Target, a BON domain-containing protein from Anaerolineae: METNEYPNVYQIHIKGHLDEHRMRWFEGFTVLQHQNGETIISGEMDQAALHGVLNRIRDLGMVIISVKCLVIKGKSNTNGDSLGEPYE

Starting binder, a 67-residue minibinder: SYFEELEKLLREINDPWLRRALRQMIRLLKRLEKSGASDEEIERVAKIYMEMIRKAIRELEEEAAAQ

Computed backbone of the complex, before any changes:
Amino acid sequence: METNEYPNVYQIHIKGHLDEHRMRWFEGFTVLQHQNGETIISGEMDQAALHGVLNRIRDLGMVIISVKCLVIKGKSNTNGDSLGEPYE
Amino acid sequence: SYFEELEKLLREINDPWLRRALRQMIRLLKRLEKSGASDEEIERVAKIYMEMIRKAIRELEEEAAAQ
Repeated sequence: METNEYPNVYQIHIKGHLDEHRMRWFEGFTVLQHQNGETIISGEMDQAALHGVLNRIRDLGMVIISVKCLVIKGKSNTNGDSLGEPYE
Repeated sequence: SYFEELEKLLREINDPWLRRALRQMIRLLKRLEKSGASDEEIERVAKIYMEMIRKAIRELEEEAAAQ
């Protein structure tokens, strides 16, 4: 049972734009806001950072469109993803 | 290469928010390279980032034209 961090690359797509004050919460990440009113947040996140980002989005009441893992380090793309039972 | 294209865009873009995004993209790709990510993984992330930034540039240009 590993507690070490796997700094994976994630891309989070959300509905809505962040105001200037809220943009500071994501300062270390790539943040792009598009004309269709959607925002993309991307960067290196271990699991704790990922959940922290998702919790901040939830606290703002914003809708998460998708969460995509672009790079999975230290786990390879073998057994973990194939068991993909989401929480309800 | 994608690194060269991102660095070229950084030299050409004056919008401070796009420049910040580009710097973070380049920094992340360099970290992936140093950490031993495969060329395929780096290329995949770079392609996605290029698509994102090119879309943002088009939107900025459209806003400027529309005044």

The site lay across the target's β-strands and neighbouring loops, and the binder met it with its second and third helices. The target offered nonpolar side chains such as Val9, Leu32, Ile40 and Leu70, alongside polar ones such as Thr30, His34, Ser42 and Glu44.

All structures were models, and computation, not experiment, decided whether an edit strengthened binding, weakened it or left it alone. Each design was made from, and compared with, the best one so far, called the template. The starting binder was the first template.

## Design 1: position 17

The first edit changed tryptophan 17 to glutamate. In the template, this large aromatic residue of helix 2 rested against the target's Met23.

The design ranked about level with the template, which was retained. Glu17 made no lasting contact with the target. Since the ring could be removed at no apparent cost, its contact with Met23 probably contributed little.

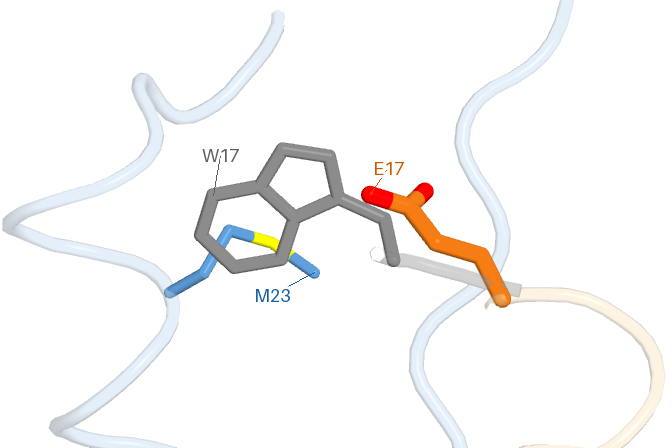
The edit of tryptophan 17 to glutamate beside the target's Met23, with the old side chain in gray, the new one in orange and target residues in blue. In every panel, a dashed line is a polar contact in that particular model; only those that persist from model to model count as bonds in the text.

## Design 2: position 31

Arg31, farther along helix 2, formed a salt bridge with the target's Glu44. This design changed arginine 31 to tyrosine.

It underperformed badly in silico, and no reliable bound arrangement emerged. Tyrosine can donate a hydrogen bond, but it lacks arginine's positive charge and flexible reach. Loss of the charge pair was a likely cause, although the rigid ring may also have fitted poorly.

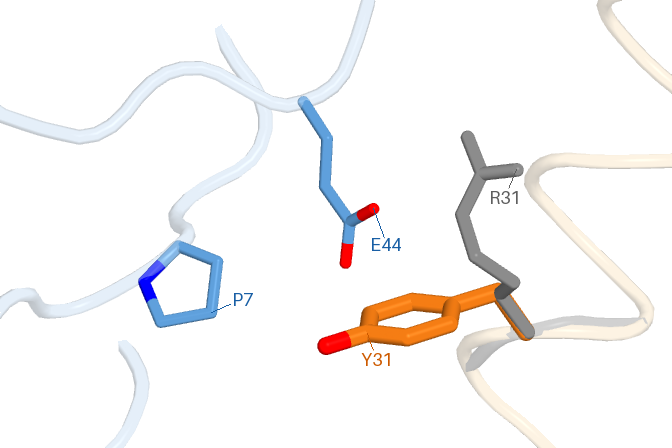
Arginine 31 to tyrosine, superimposed on the template's pose, with the target's Pro7 and Glu44.

## Design 3: position 49

In helix 3, tyrosine 49 was changed to phenylalanine. The tyrosine lay against the target's Ser42 and hydrogen-bonded to it.

The edit was predicted to impair binding severely, and the binder could no longer be placed with confidence. These two residues differ only by a hydroxyl group, so the comparison pointed to the hydrogen bond. A serine covered by a binder loses access to water, and phenylalanine would offer it no replacement partner.

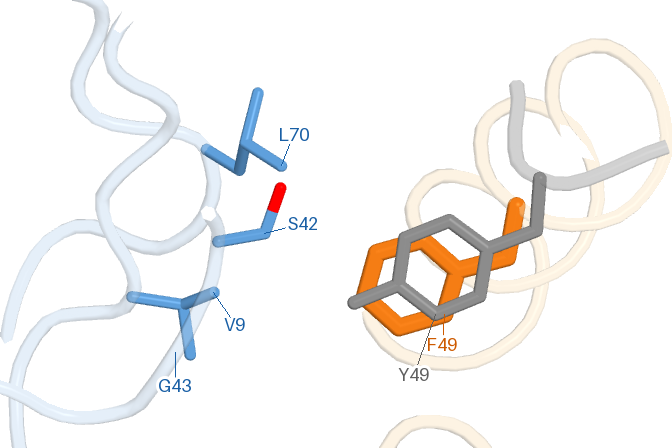
Tyrosine 49 to phenylalanine among the target's Val9, Ser42, Gly43 and Leu70.

## Design 4: position 52

Met52 of helix 3 lay across the target's Leu32 and Ile40. The edit here was methionine 52 to glutamate.

The design ranked lower than the template. Glu52 still touched Ile40 and gained a hydrogen bond to the target's His34, but the contact with Leu32 was gone. The new bond probably could not repay the lost nonpolar packing and the cost of drawing a carboxylate out of water.

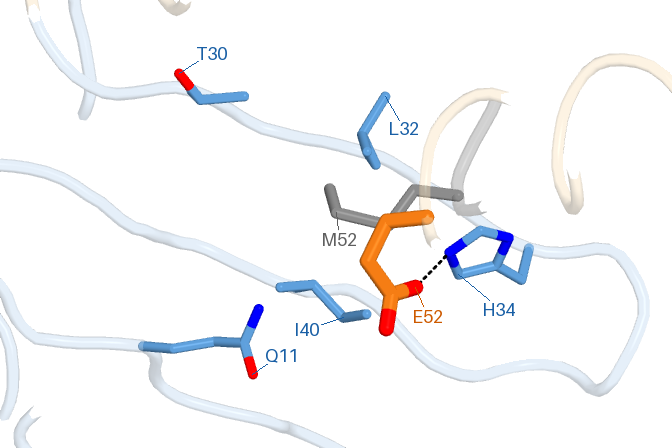
Methionine 52 to glutamate, with the target's Gln11, Thr30, Leu32, His34 and Ile40.

## Design 5: positions 35 and 52

Two edits were combined, serine 35 to leucine and methionine 52 to alanine. Ser35, in helix 2, had no persistent target contact, while Met52 covered the target's Leu32 and Ile40.

Together they were expected to hurt binding greatly, and the modelled pose was uncertain. Alanine is nonpolar but short, and may have left a gap over that patch. This would agree with design 4 in suggesting a need for nonpolar bulk at position 52, but Leu35 could also have been responsible.

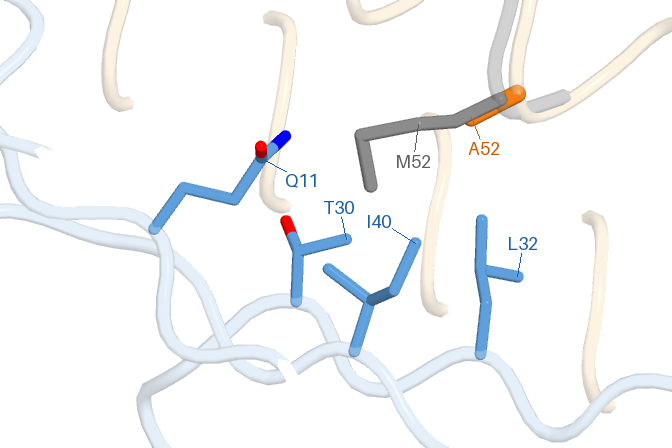
Methionine 52 to alanine, overlaid on the template's pose, near the target's Gln11, Thr30, Leu32 and Ile40.

## Design 6: position 21

The methyl group of Ala21, in helix 2, sat against the target's Leu32. This design changed alanine 21 to tyrosine.

It ranked far lower, with no dependable model of the complex. When an alanine already reaches the target, the two backbones are usually close. A tyrosine ring probably could not fit without pushing the helix away.

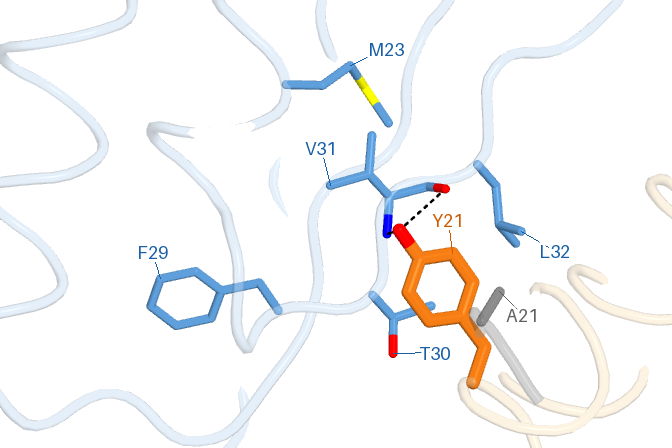
Alanine 21 to tyrosine beside the target's Met23, Phe29, Thr30, Val31 and Leu32.

## Design 7: position 44

Here arginine 44 was changed to methionine. This helix 3 residue only grazed the target's Leu70.

A large loss of binding was predicted, and the binder found no convincing placement. So faint a contact did not explain the result. Arg44 may have mattered through its charge, since the target was acidic overall, or by stabilizing the binder's own helix.

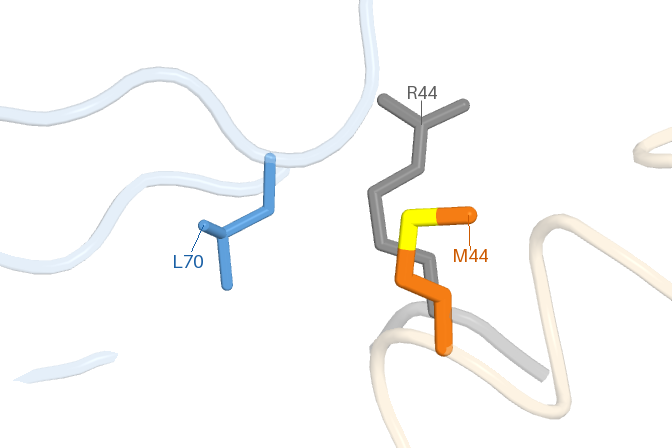
Arginine 44 to methionine, superimposed on the template's pose, next to the target's Leu70.

## Design 8: position 21

The binder's Ala21, in contact with the target's Leu32, was edited again, this time alanine 21 to leucine.

The design greatly underperformed the template in silico, and its pose could not be trusted. Leucine is smaller than tyrosine, wholly nonpolar and well suited to a helix. That both replacements fared so poorly suggested a limit on size: the space seemed to hold a methyl group and little more.

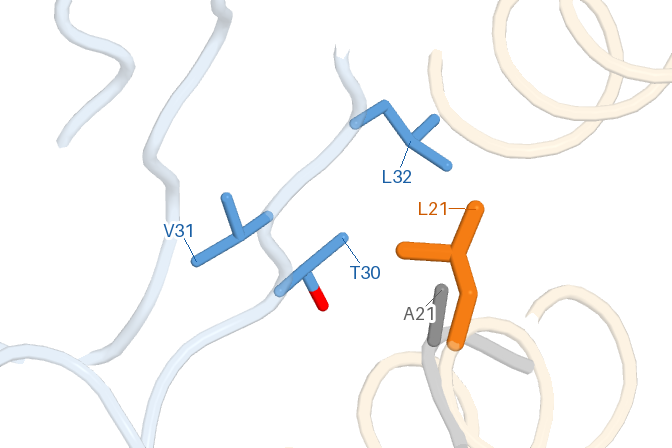
Alanine 21 to leucine, overlaid on the template's pose, with the target's Thr30, Val31 and Leu32.

## Design 9: positions 32 and 63

This design paired leucine 32 to tyrosine with glutamate 63 to proline. The binder's Leu32, in helix 2, nestled against the target's Val9, and Glu63, late in helix 3, brushed the target's Gln35.

The pair ranked far below the template and gave no well-defined complex. Tyrosine may have crowded the area around Val9. Proline, which lacks a backbone amide hydrogen, may have distorted helix 3 a turn beyond Glu59, a residue that hydrogen-bonded to the target. The two effects could not be separated.

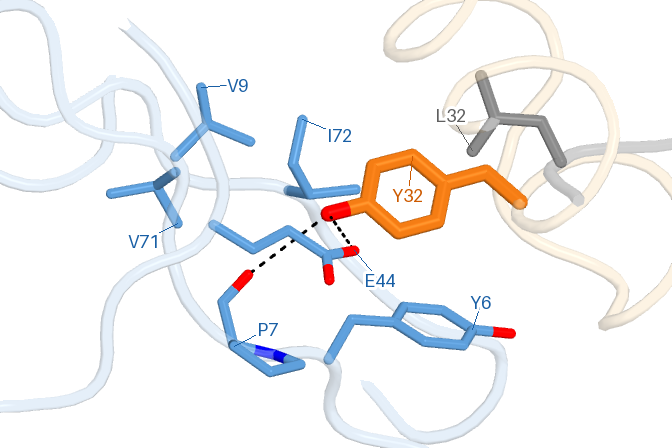
Leucine 32 to tyrosine among the target's Tyr6, Pro7, Val9, Glu44, Val71 and Ile72.

## Design 10: positions 56 and 62

Both edits lay in helix 3: alanine 56 to glutamate and glutamate 62 to aspartate. Ala56 lightly touched the target's Leu32 and His34, and Glu62 made a marginal contact with its Gln35.

Binding was predicted to be much impaired. Glu56 only skimmed the target's Gln33 and His34, and Asp62 had no stable contact. Elsewhere, the binder's Val45 gained packing on Leu70, but its Gln24 lost contact with Phe29 and Thr30, and its Glu59 lost the hydrogen bond to His34. Such scattered changes suggested that the whole binder had shifted. The added negative charge or aspartate's weaker preference for helices could have caused this.

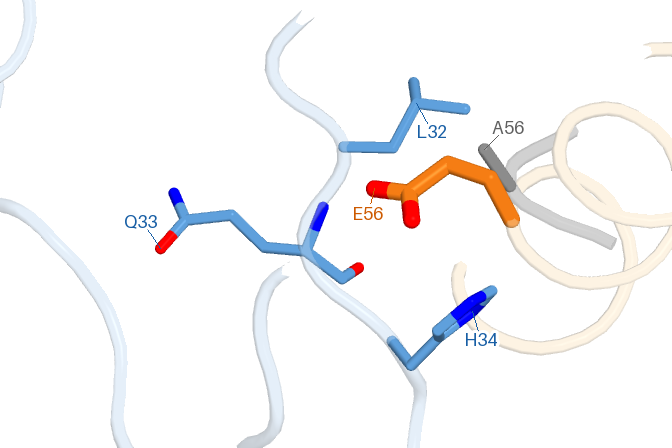
Alanine 56 to glutamate beside the target's Leu32, Gln33 and His34.

## Design 11: position 53

Ile53, in helix 3, made slight contact with the target's Leu32. The edit was isoleucine 53 to leucine, which kept the size but moved the branch point.

The design underperformed in silico, so the starting binder remained the template. Leu53 no longer touched the target consistently. That small loss hardly accounted for the outcome, and the new shape may also have altered packing between the binder's helices.

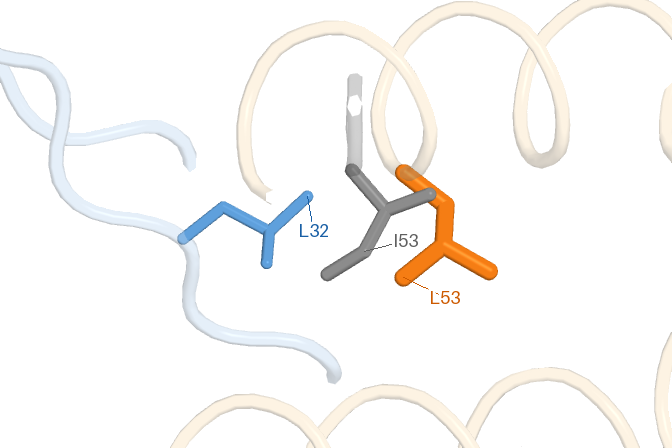
Isoleucine 53 to leucine near the target's Leu32.

## Design 12: position 24

Gln24, in helix 2, lay along the target's Gly28, Phe29 and Thr30. Changing glutamine 24 to asparagine shortened it by one methylene group.

This design outperformed the template in silico and replaced it. Asn24 kept the packing on Phe29 and hydrogen-bonded to the backbone of the target's Glu27 and Phe29. The shorter side chain apparently held its amide at a suitable distance from this exposed backbone, and it had less flexibility to lose on binding.

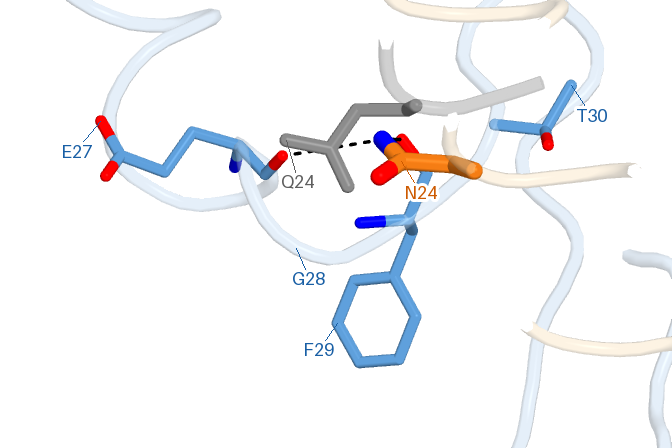
Glutamine 24 to asparagine, with the target's Glu27, Gly28, Phe29 and Thr30.

## Design 13: position 17

The edit of tryptophan 17 to glutamate was repeated, now on the template carrying Asn24. As before, the tryptophan rested on the target's Met23.

This time the edit was expected to help, and the design became the template. Glu17 again had no persistent target contact, so the contacts did not explain the gain. Asn24 may have seated the helix so that a polar residue was preferable here. Taken with design 1, the result showed that an edit's predicted effect can depend on the surrounding sequence.

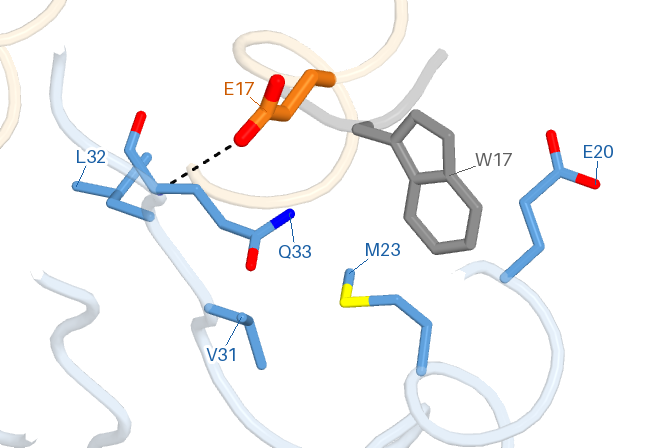
Tryptophan 17 to glutamate near the target's Glu20, Met23, Val31, Leu32 and Gln33.

## Design 14: positions 17 and 41

The edits were glutamate 17 to glutamine and glutamate 41 to serine. Glu17 had no regular partner on the target, whereas Glu41, in helix 3, lay against the target's Tyr6 and hydrogen-bonded to it.

Predicted binding was essentially unchanged, and neither edit was kept. Gln17 stayed clear of the target, Ser41 just reached its Val71, and the binder's Val45 gained packing on that same valine. Either the bond to Tyr6 mattered little or the other changes offset its loss.

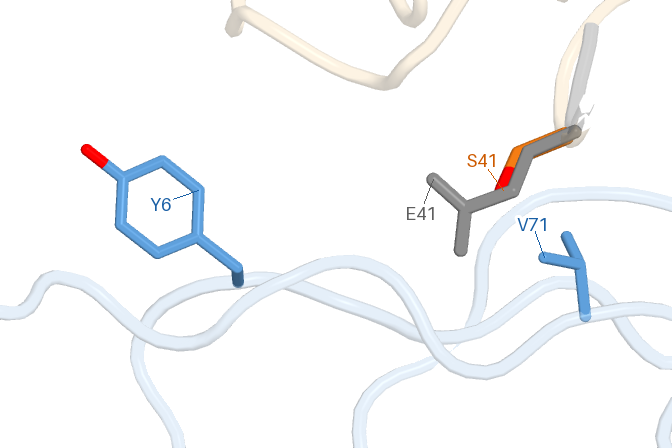
Glutamate 41 to serine, with the target's Tyr6 and Val71.

## Design 15: positions 42 and 56

This design combined isoleucine 42 to valine with alanine 56 to lysine, both in helix 3. Ile42 had no lasting target contact, and Ala56 only brushed the target's Leu32 and His34.

It ranked higher and became the template, with both edits carried forward. Val42 remained out of contact, while Lys56 hydrogen-bonded to the backbone of the target's Gln33. Lysine can donate a hydrogen bond to a backbone carbonyl, which the glutamate of design 10 could not. This offered a plausible reason for the gain, although a contribution from Val42 within the binder could not be excluded.

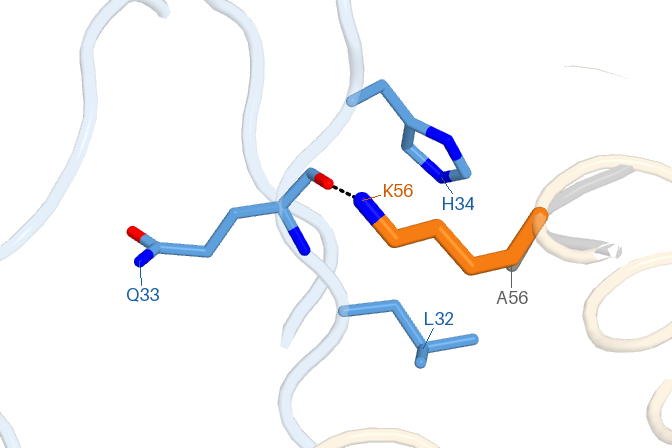
Alanine 56 to lysine beside the target's Leu32, Gln33 and His34.

## Design 16: positions 35 and 37

Here serine 35 to glycine was paired with alanine 37 to isoleucine. In the current template, Ser35 lay against the target's Tyr6, and Ala37, in the loop after helix 2, grazed the same ring.

The pair was predicted to impair binding and was not adopted. Ile37 packed against the target's Tyr6 and Val71, but Gly35 kept only a faint contact with Tyr6, and the binder's distant Glu59 lost a backbone hydrogen bond to Gln35. Glycine may have loosened the helix, or isoleucine may have tilted the binder.

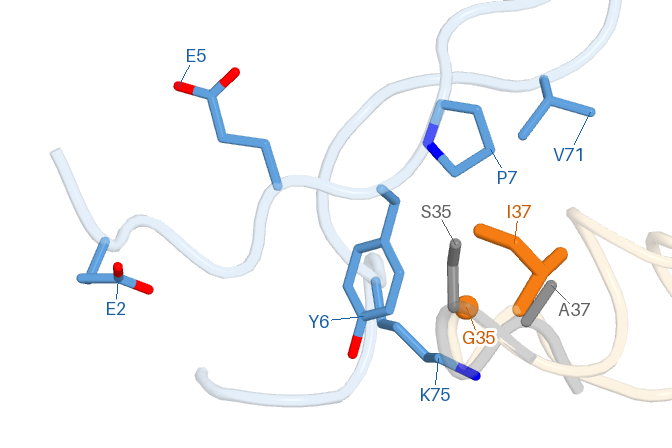
Serine 35 to glycine and alanine 37 to isoleucine, with the target's Glu2, Glu5, Tyr6, Pro7, Val71 and Lys75.

## The final design

Design 15 was the best overall, with this sequence: SYFEELEKLLREINDPELRRALRNMIRLLKRLEKSGASDEEVERVAKIYMEMIRKKIRELEEEAAAQ

It differed from the starting binder at Glu17, Asn24, Val42 and Lys56, ranked far higher, and had a confidently predicted interface. In this model, Asn24 packed on the target's Gly28 and Phe29 and kept its hydrogen bond to the Phe29 backbone. Glu17 now joined Lys56 in hydrogen bonding to the backbone of the target's Gln33.

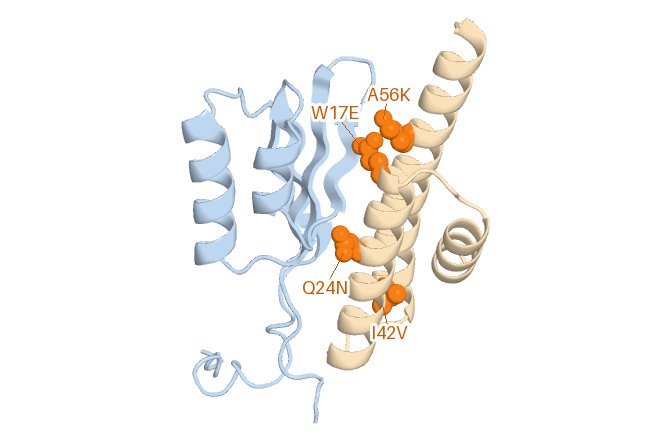
The final complex, with the target in pale blue, the binder in pale orange and the side chains that differ from the start as orange spheres.

## What the target favored

The predictions favored a closely fitted nonpolar centre: a small residue at binder position 21 against the target's Leu32, and a long nonpolar one at 52 over Leu32 and Ile40. The binder's Met25 on Thr30, Leu28 and Leu32 on Val9, and Ile48 on Leu70 extended this surface, though none was tested alone.

Around it, the predictions favored well-matched polar groups on the binder: Arg31 for the target's Glu44, the Tyr49 hydroxyl for Ser42, and the short amide of Asn24 for the Phe29 backbone. Lys56 and a polar residue at 17, both near the target's Gln33, had more conditional support. The binder's Lys55 and Glu59, never edited, engaged His34, with Glu59 also bonding to Gln35.

The predictions argued against bulk at 21, an acidic residue at 52, loss of the arginine at 31 or the hydroxyl at 49, and, for less clear reasons, replacing Arg44 or Ile53. Paired edits also cast doubt on tyrosine at 32, alanine at 52, glutamate at 56, proline at 63 and changes at 35 and 37. Throughout, a new contact was no guarantee of better predicted binding when existing ones were given up.